Nanobody design against a Photobacterium orphan protein

The target was an orphan protein from Photobacterium, possibly just one domain of it. The site centred on a loop running from alanine through proline, phenylalanine and isoleucine to threonine, flanked by the N-terminal helix and several aspartates.

Target sequence: MDKQQAIYQIMSFGPERDSAFSIYLNAEPSADNAPFIVTKPLLIKVLNKYLTHEIDDDDLEQWANLINFRDDIDGDAIEDWLYALGNQEMMGNNGNKKANIERMLALLNHQ

Starting nanobody, 113 residues: EVQLVESGGGVVQPGGSLRLSCVASRISLSDTVMAWYRQTPGNQRDWLATITINHKPLYADSVKGRFTVSRDNAKNTVYLQMNSLRPEDTALYYCRDHDYQYWGQGTLVTVSS

All structures and binding effects described here were predicted by computer, and none was measured in a laboratory. Numbering runs sequentially along each chain rather than following an antibody scheme.

At the start, the binder's framework Tyr37 hydrogen-bonded to target Asp32, and its Trp47 lay against target Asn33, Ala34 and Pro35. Binder Val33 in CDR1 met target Ile37, while binder Lys56 in CDR2 and Arg96 in CDR3 formed salt bridges with target aspartates. Each round made two swaps in the baseline, the best binder so far.

Round 1, L58F+H98N, ranked higher than the start and became the baseline. In CDR2, Leu58 had only grazed target Pro35, Ile37 and Asp74, whereas Phe58 rested against all three. In CDR3, Asn98 loosened the contact His98 had made with target Phe36. The broad aromatic ring, well suited to proline and isoleucine, was the likelier source of the gain.

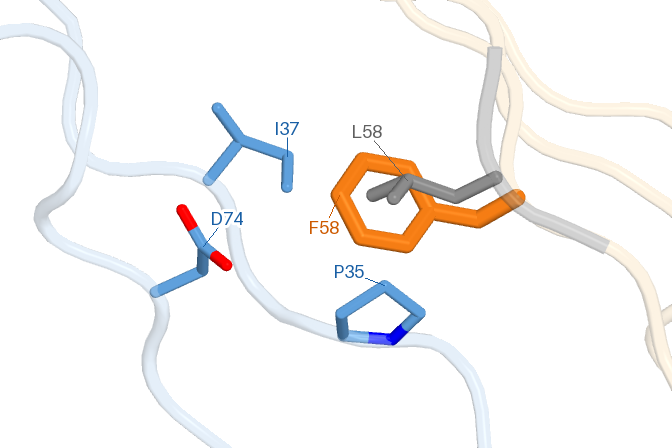
L58F beside target Pro35, Ile37 and Asp74, with the old side chain gray, the new one orange and target residues blue. Each close-up shows one of several predicted models, with close polar atoms joined by dashes; some don't hold up in repeat predictions, and the text doesn't count them.

In round 2, N98R+Q101T was predicted to destabilize the complex severely and was dropped. Asn98 had brushed target Phe36, and Gln101, also in CDR3, had lain against target Gln5. The variant could not be placed reliably, so its contacts offered no explanation.

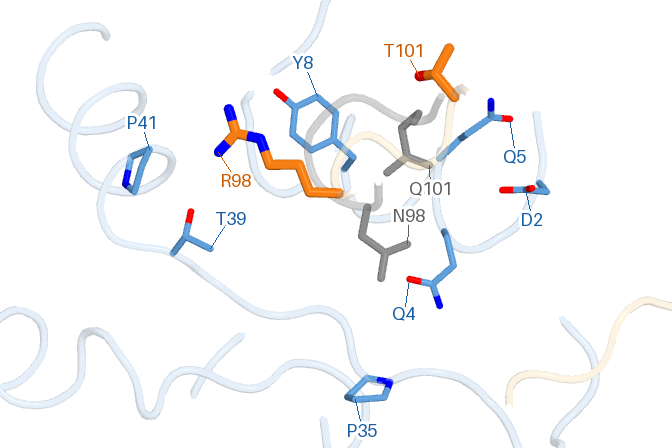
N98R+Q101T near target Gln5, Tyr8 and Pro35.

I53L+D99S, in round 3, outperformed the baseline in silico and was kept. Leu53 in CDR2 met target Thr39 as Ile53 had. In CDR3, Asp99 had skimmed target Tyr8 and Thr39, and Ser99 skimmed only Tyr8. Such small differences did not explain the gain.

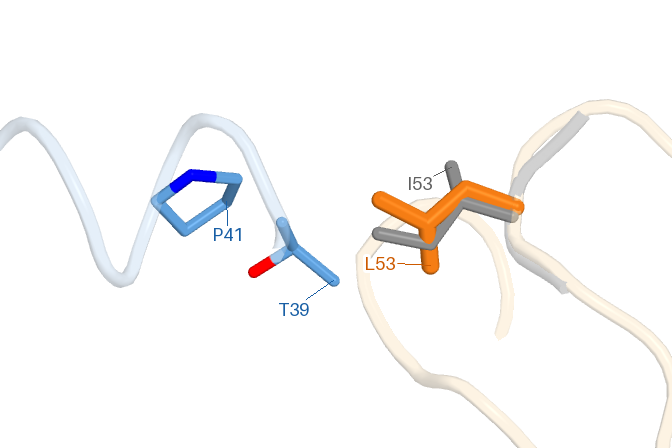
I53L with target Thr39 and Pro41.

Round 4 brought N54E+N98Q, which was predicted to stabilize the complex and was carried forward. Asn98 had by then only a faint contact with target Tyr8. Gln98, one methylene longer, lay against target Phe36 and Ile37 and hydrogen-bonded to the Ile37 backbone, so the extra reach plausibly helped. In CDR2, Asn54 had lacked a steady partner, and Glu54 just reached target Ala77.

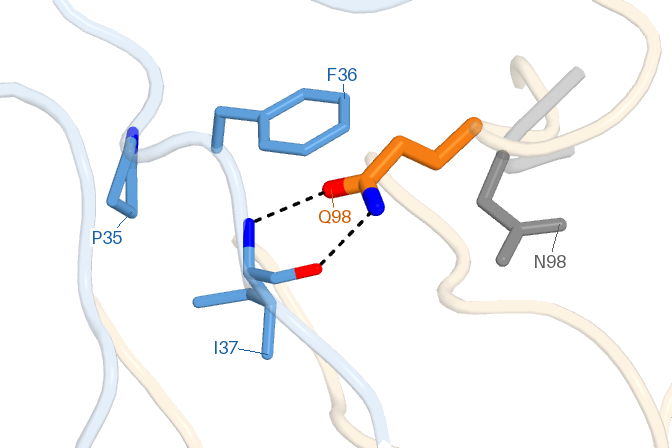
N98Q with target Pro35, Phe36 and Ile37.

With V33L+S99N, round 5 ranked far lower, and the baseline stood. Leu33 added target Thr39 to Val33's contact with Ile37, while Asn99 grazed target Tyr8 as serine had. However, binder Gln98 lost its packing against Ile37, and binder Phe58 lost target Asp74. The larger leucine may have crowded its neighbours.

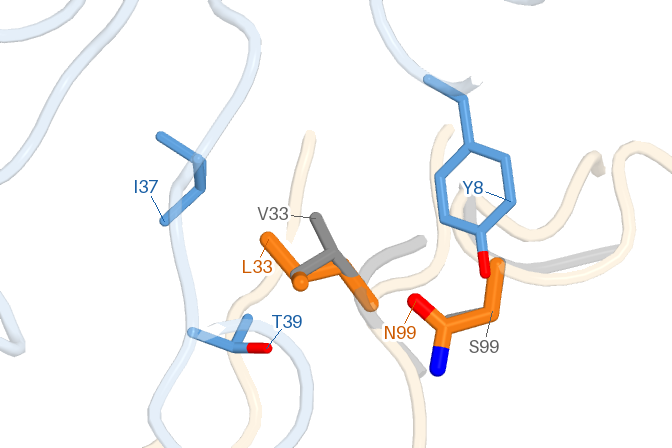
V33L+S99N with target Tyr8, Ile37 and Thr39.

Round 6, F58I+R96N, underperformed in silico and was discarded. Of Phe58's three target partners, Ile58 kept only Pro35, and neutral Asn96 gave up Arg96's salt bridge to target Asp2. Binder Tyr37 also let go of target Asp32, although binder Thr50 gained target Ile37. Either the lost ring or the lost charge could have been responsible.

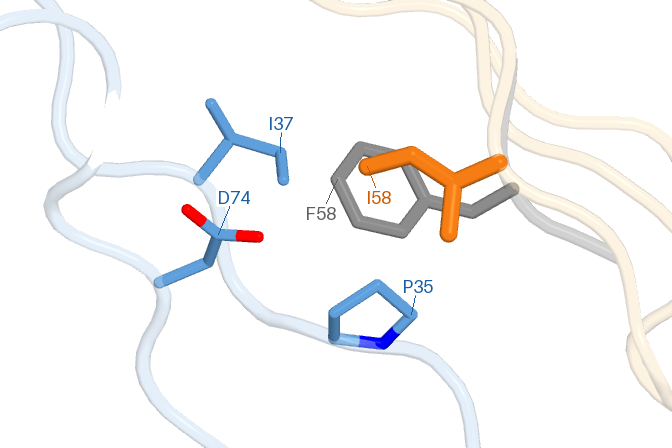
F58I with target Pro35, Ile37 and Asp74.

L53Y+S99N ranked lower in round 7 and was not kept. Tyr53 covered target Thr39 and Pro41, as Leu53 did in the baseline, and Asn99 stayed at the edge of target Tyr8. The bulkier ring found no new partner, but the contacts left the decline unexplained.

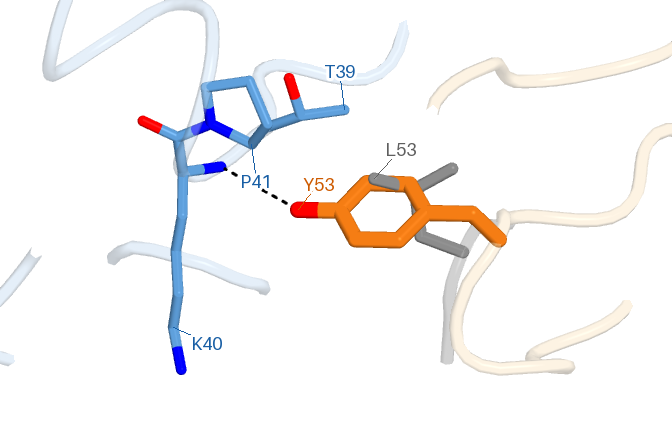
L53Y with target Thr39, Lys40 and Pro41.

Round 8 restored two starting residues with E54N+Q98H, ranked far lower and was set aside. His98 only brushed target Tyr8 and Ile37, losing glutamine's backbone hydrogen bond and Phe36 contact. Asn54 lost the light touch on target Ala77, and binder Gln101 left target Gln4. Binder Arg96 gained a salt bridge to target Asp32, which evidently did not compensate.

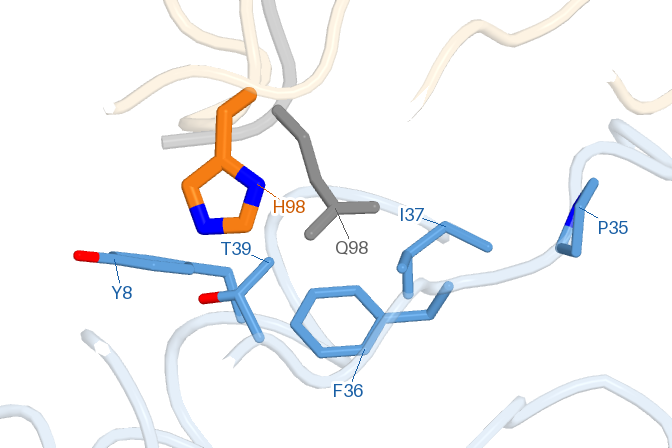
Q98H with target Tyr8, Phe36 and Ile37.

In round 9, V33L+T50Y underperformed badly in silico, leaving the baseline in place. Thr50 in CDR2 had skimmed target Pro35 and Ile37. Tyr50 pressed against both, plus Ala34, and hydrogen-bonded to the Pro35 backbone, while Leu33 again reached target Thr39. Yet binder Tyr37, Trp47 and Thr52 lost packing with target Asp32, Asn33 and Ile37, respectively. The added bulk seemed to displace established contacts.

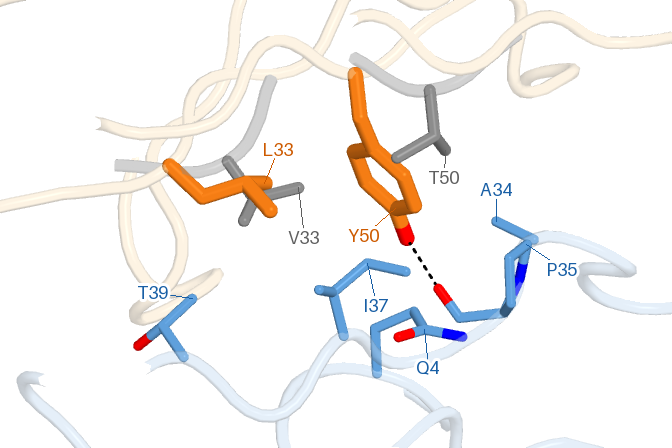
V33L+T50Y with target Ala34, Pro35, Ile37 and Thr39.

V33I+F58L, round 10, was predicted to destabilize the complex and was dropped. Ile33 extended valine's reach from target Ile37 to Thr39, but Leu58 only grazed target Pro35 and Ile37 and missed Asp74. Binder Gln101 also lost target Gln4. As in round 1, leucine covered this patch less fully than phenylalanine.

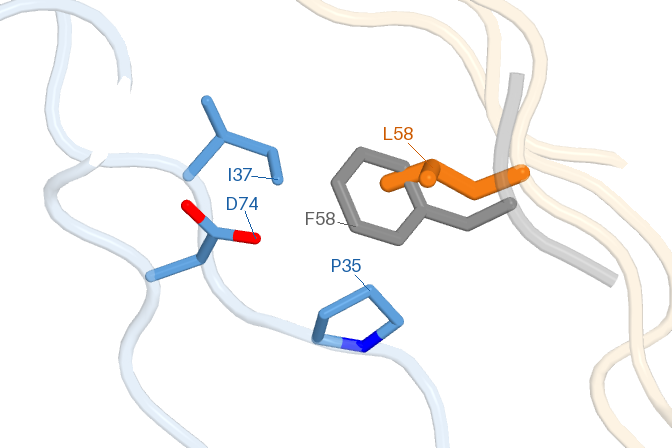
F58L with target Pro35, Ile37 and Asp74.

Round 11 tried T52A+F58S, which ranked lower and was not adopted. Both CDR2 side chains shrank: Ala52 kept a trace of threonine's contact with target Ile37, and Ser58 merely brushed target Pro35. The loop appeared to resettle, with binder Glu54 pairing with target Lys40 and binder His55 meeting target Ile37 and Asp74. Meanwhile, binder Leu53 lost target Thr39 and Pro41, and binder Lys56 lost its salt bridge to target Asp76.

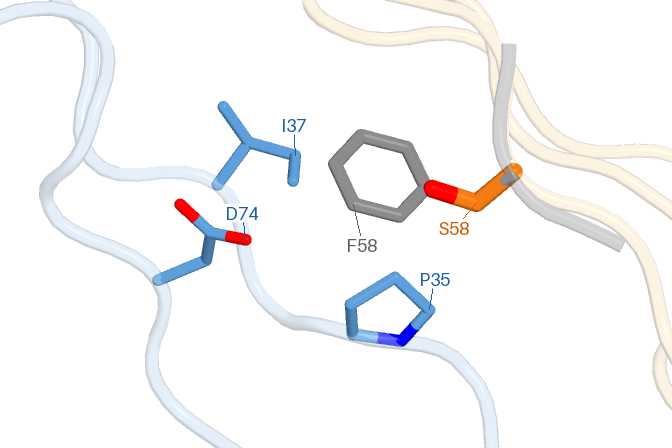
F58S with target Pro35, Ile37 and Asp74.

For round 12, V33I+E54Y was predicted to destabilize the complex greatly and was discarded. Ile33 again added target Thr39. Tyr54 traded glutamate's touch on target Ala77 for a hydrogen bond to the target Lys40 backbone, and binder Tyr100 engaged target Gln4 and Gln5. But binder Gln98 lost its packing with target Phe36 and Ile37, and binder Phe58 lost target Asp74, echoing round 5.

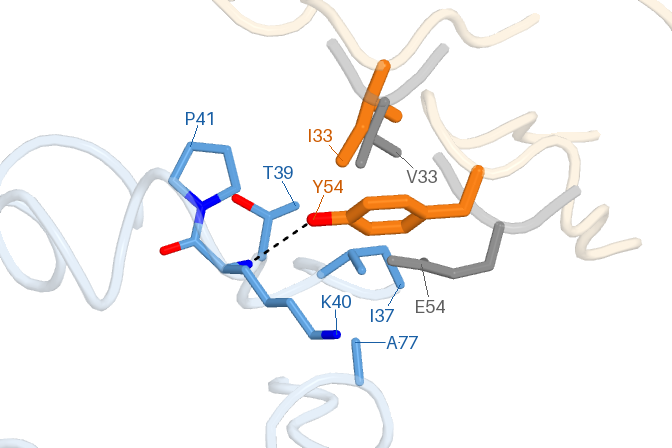
V33I+E54Y with target Ile37, Thr39, Lys40 and Ala77.

Round 13, F58D+Q101R, ranked far lower, so the baseline remained. No dependable pose emerged to compare with Phe58's contacts or Gln101's hold on target Gln4 and Gln5. Aspartate would be expected to suit a largely nonpolar patch beside target Asp74 poorly, though the arginine may also have contributed.

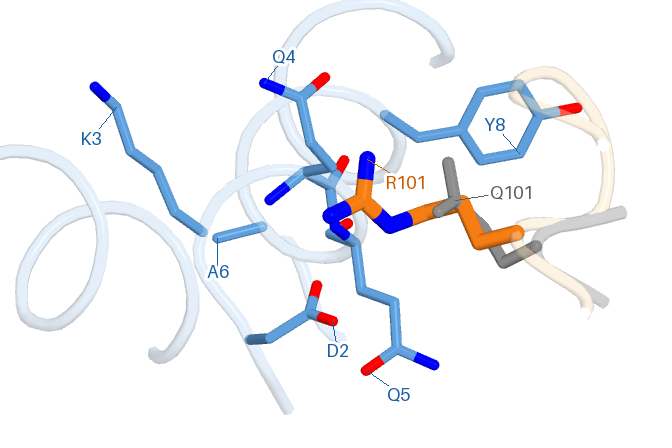
Q101R laid onto the earlier design's pose, near target Gln4, Gln5 and Tyr8.

T52M+F58Y underperformed by a wide margin in silico in round 14 and was dropped. Tyr58 kept target Pro35 and Ile37 and hydrogen-bonded to Asp74, while Met52 reached beyond Ile37 to target Thr39. As in round 11, however, binder Leu53 lost its contacts and binder Lys56 its salt bridge. Changing positions 52 and 58 together apparently disturbed CDR2, whether the side chains grew or shrank.

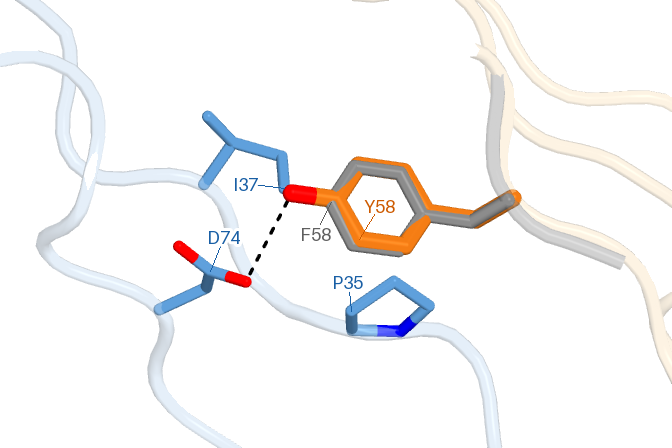
F58Y with target Pro35, Ile37 and Asp74.

In round 15, T52I+Q98L ranked lower and was set aside. The binder took a different pose, with both positions leaving target Ile37. Ile52 met target Gln62, Leu66 and Phe69, while Leu98 met target Leu25 and made a backbone hydrogen bond to Arg70. Leucine's side chain cannot hydrogen-bond as glutamine's does, which may have loosened the earlier placement.

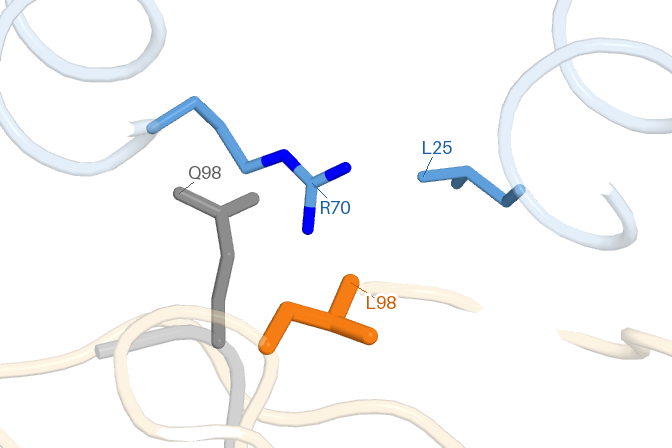
Q98L near target Leu25 and Arg70, with the old binder laid onto the new pose.

Round 16, L53I+E54I, underperformed in silico and was not kept. Ile53 retained leucine's partners, target Thr39 and Pro41. Ile54 lost the faint contact with target Ala77, and binder Gln101 lost target Gln4. A nonpolar side chain without a partner may have been a liability, but these modest changes established no cause.

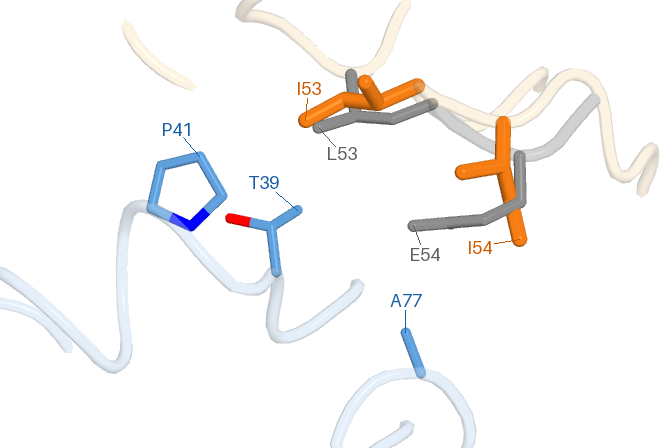
L53I+E54I with target Thr39, Pro41 and Ala77.

E54D+S99D, in round 17, ranked about level with the baseline, which was retained. Asp54 brushed target Ala77 and Asp99 brushed target Tyr8, like the residues they replaced. Both positions seemed peripheral enough to accept aspartate, which hinted that round 3's gain owed more to Leu53 than to Ser99.

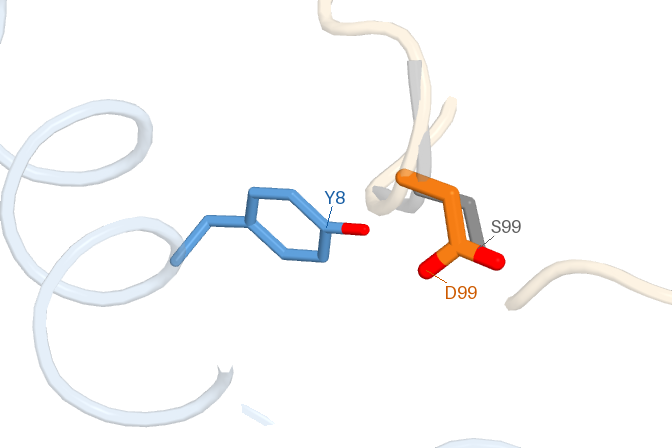
S99D with target Tyr8.

The best design overall came from round 4 and carried I53L+N54E+L58F+H98Q+D99S relative to the start. It ranked far higher than the starting nanobody, and its interface was predicted with confidence.

Final sequence: EVQLVESGGGVVQPGGSLRLSCVASRISLSDTVMAWYRQTPGNQRDWLATITLEHKPFYADSVKGRFTVSRDNAKNTVYLQMNSLRPEDTALYYCRDQSYQYWGQGTLVTVSS

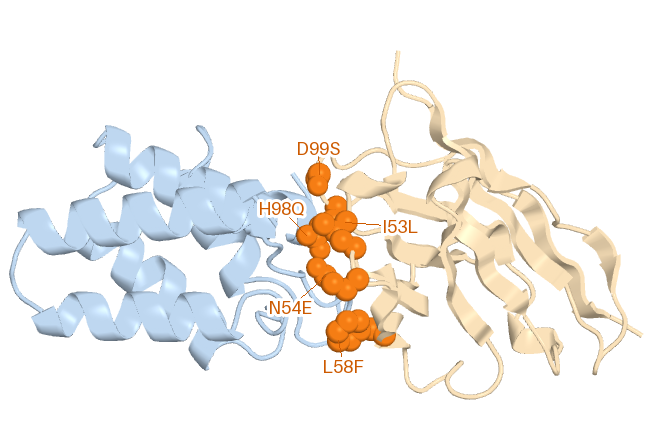
The whole final complex, with the target pale blue, the binder pale orange and side chains that differ from the start as orange spheres.

The predictions favored a binder fitted closely around the target's Pro35, Phe36 and Ile37. Binder position 58 did best with phenylalanine, spanning target Pro35, Ile37 and Asp74, and position 98 with glutamine, which combined packing with a hydrogen bond to the Ile37 backbone. Compact Val33 and Thr52 on the binder completed that fit, and its Leu53 covered target Thr39 and Pro41. Around this centre, the favored binder kept Trp47 against the loop, Tyr37 bonded to target Asp32, Gln101 against target Gln4 and Gln5, and positively charged Lys56 and Arg96 opposite target Asp76 and Asp2. An acidic residue at binder position 54 and serine or aspartate at 99 suited the rim.

Since swaps always came in pairs, these preferences remained inferences. Still, the predictions argued against enlarging binder positions 33, 50 or 52, against replacing Phe58 or Gln98, and against gaining a new contact at the expense of established ones.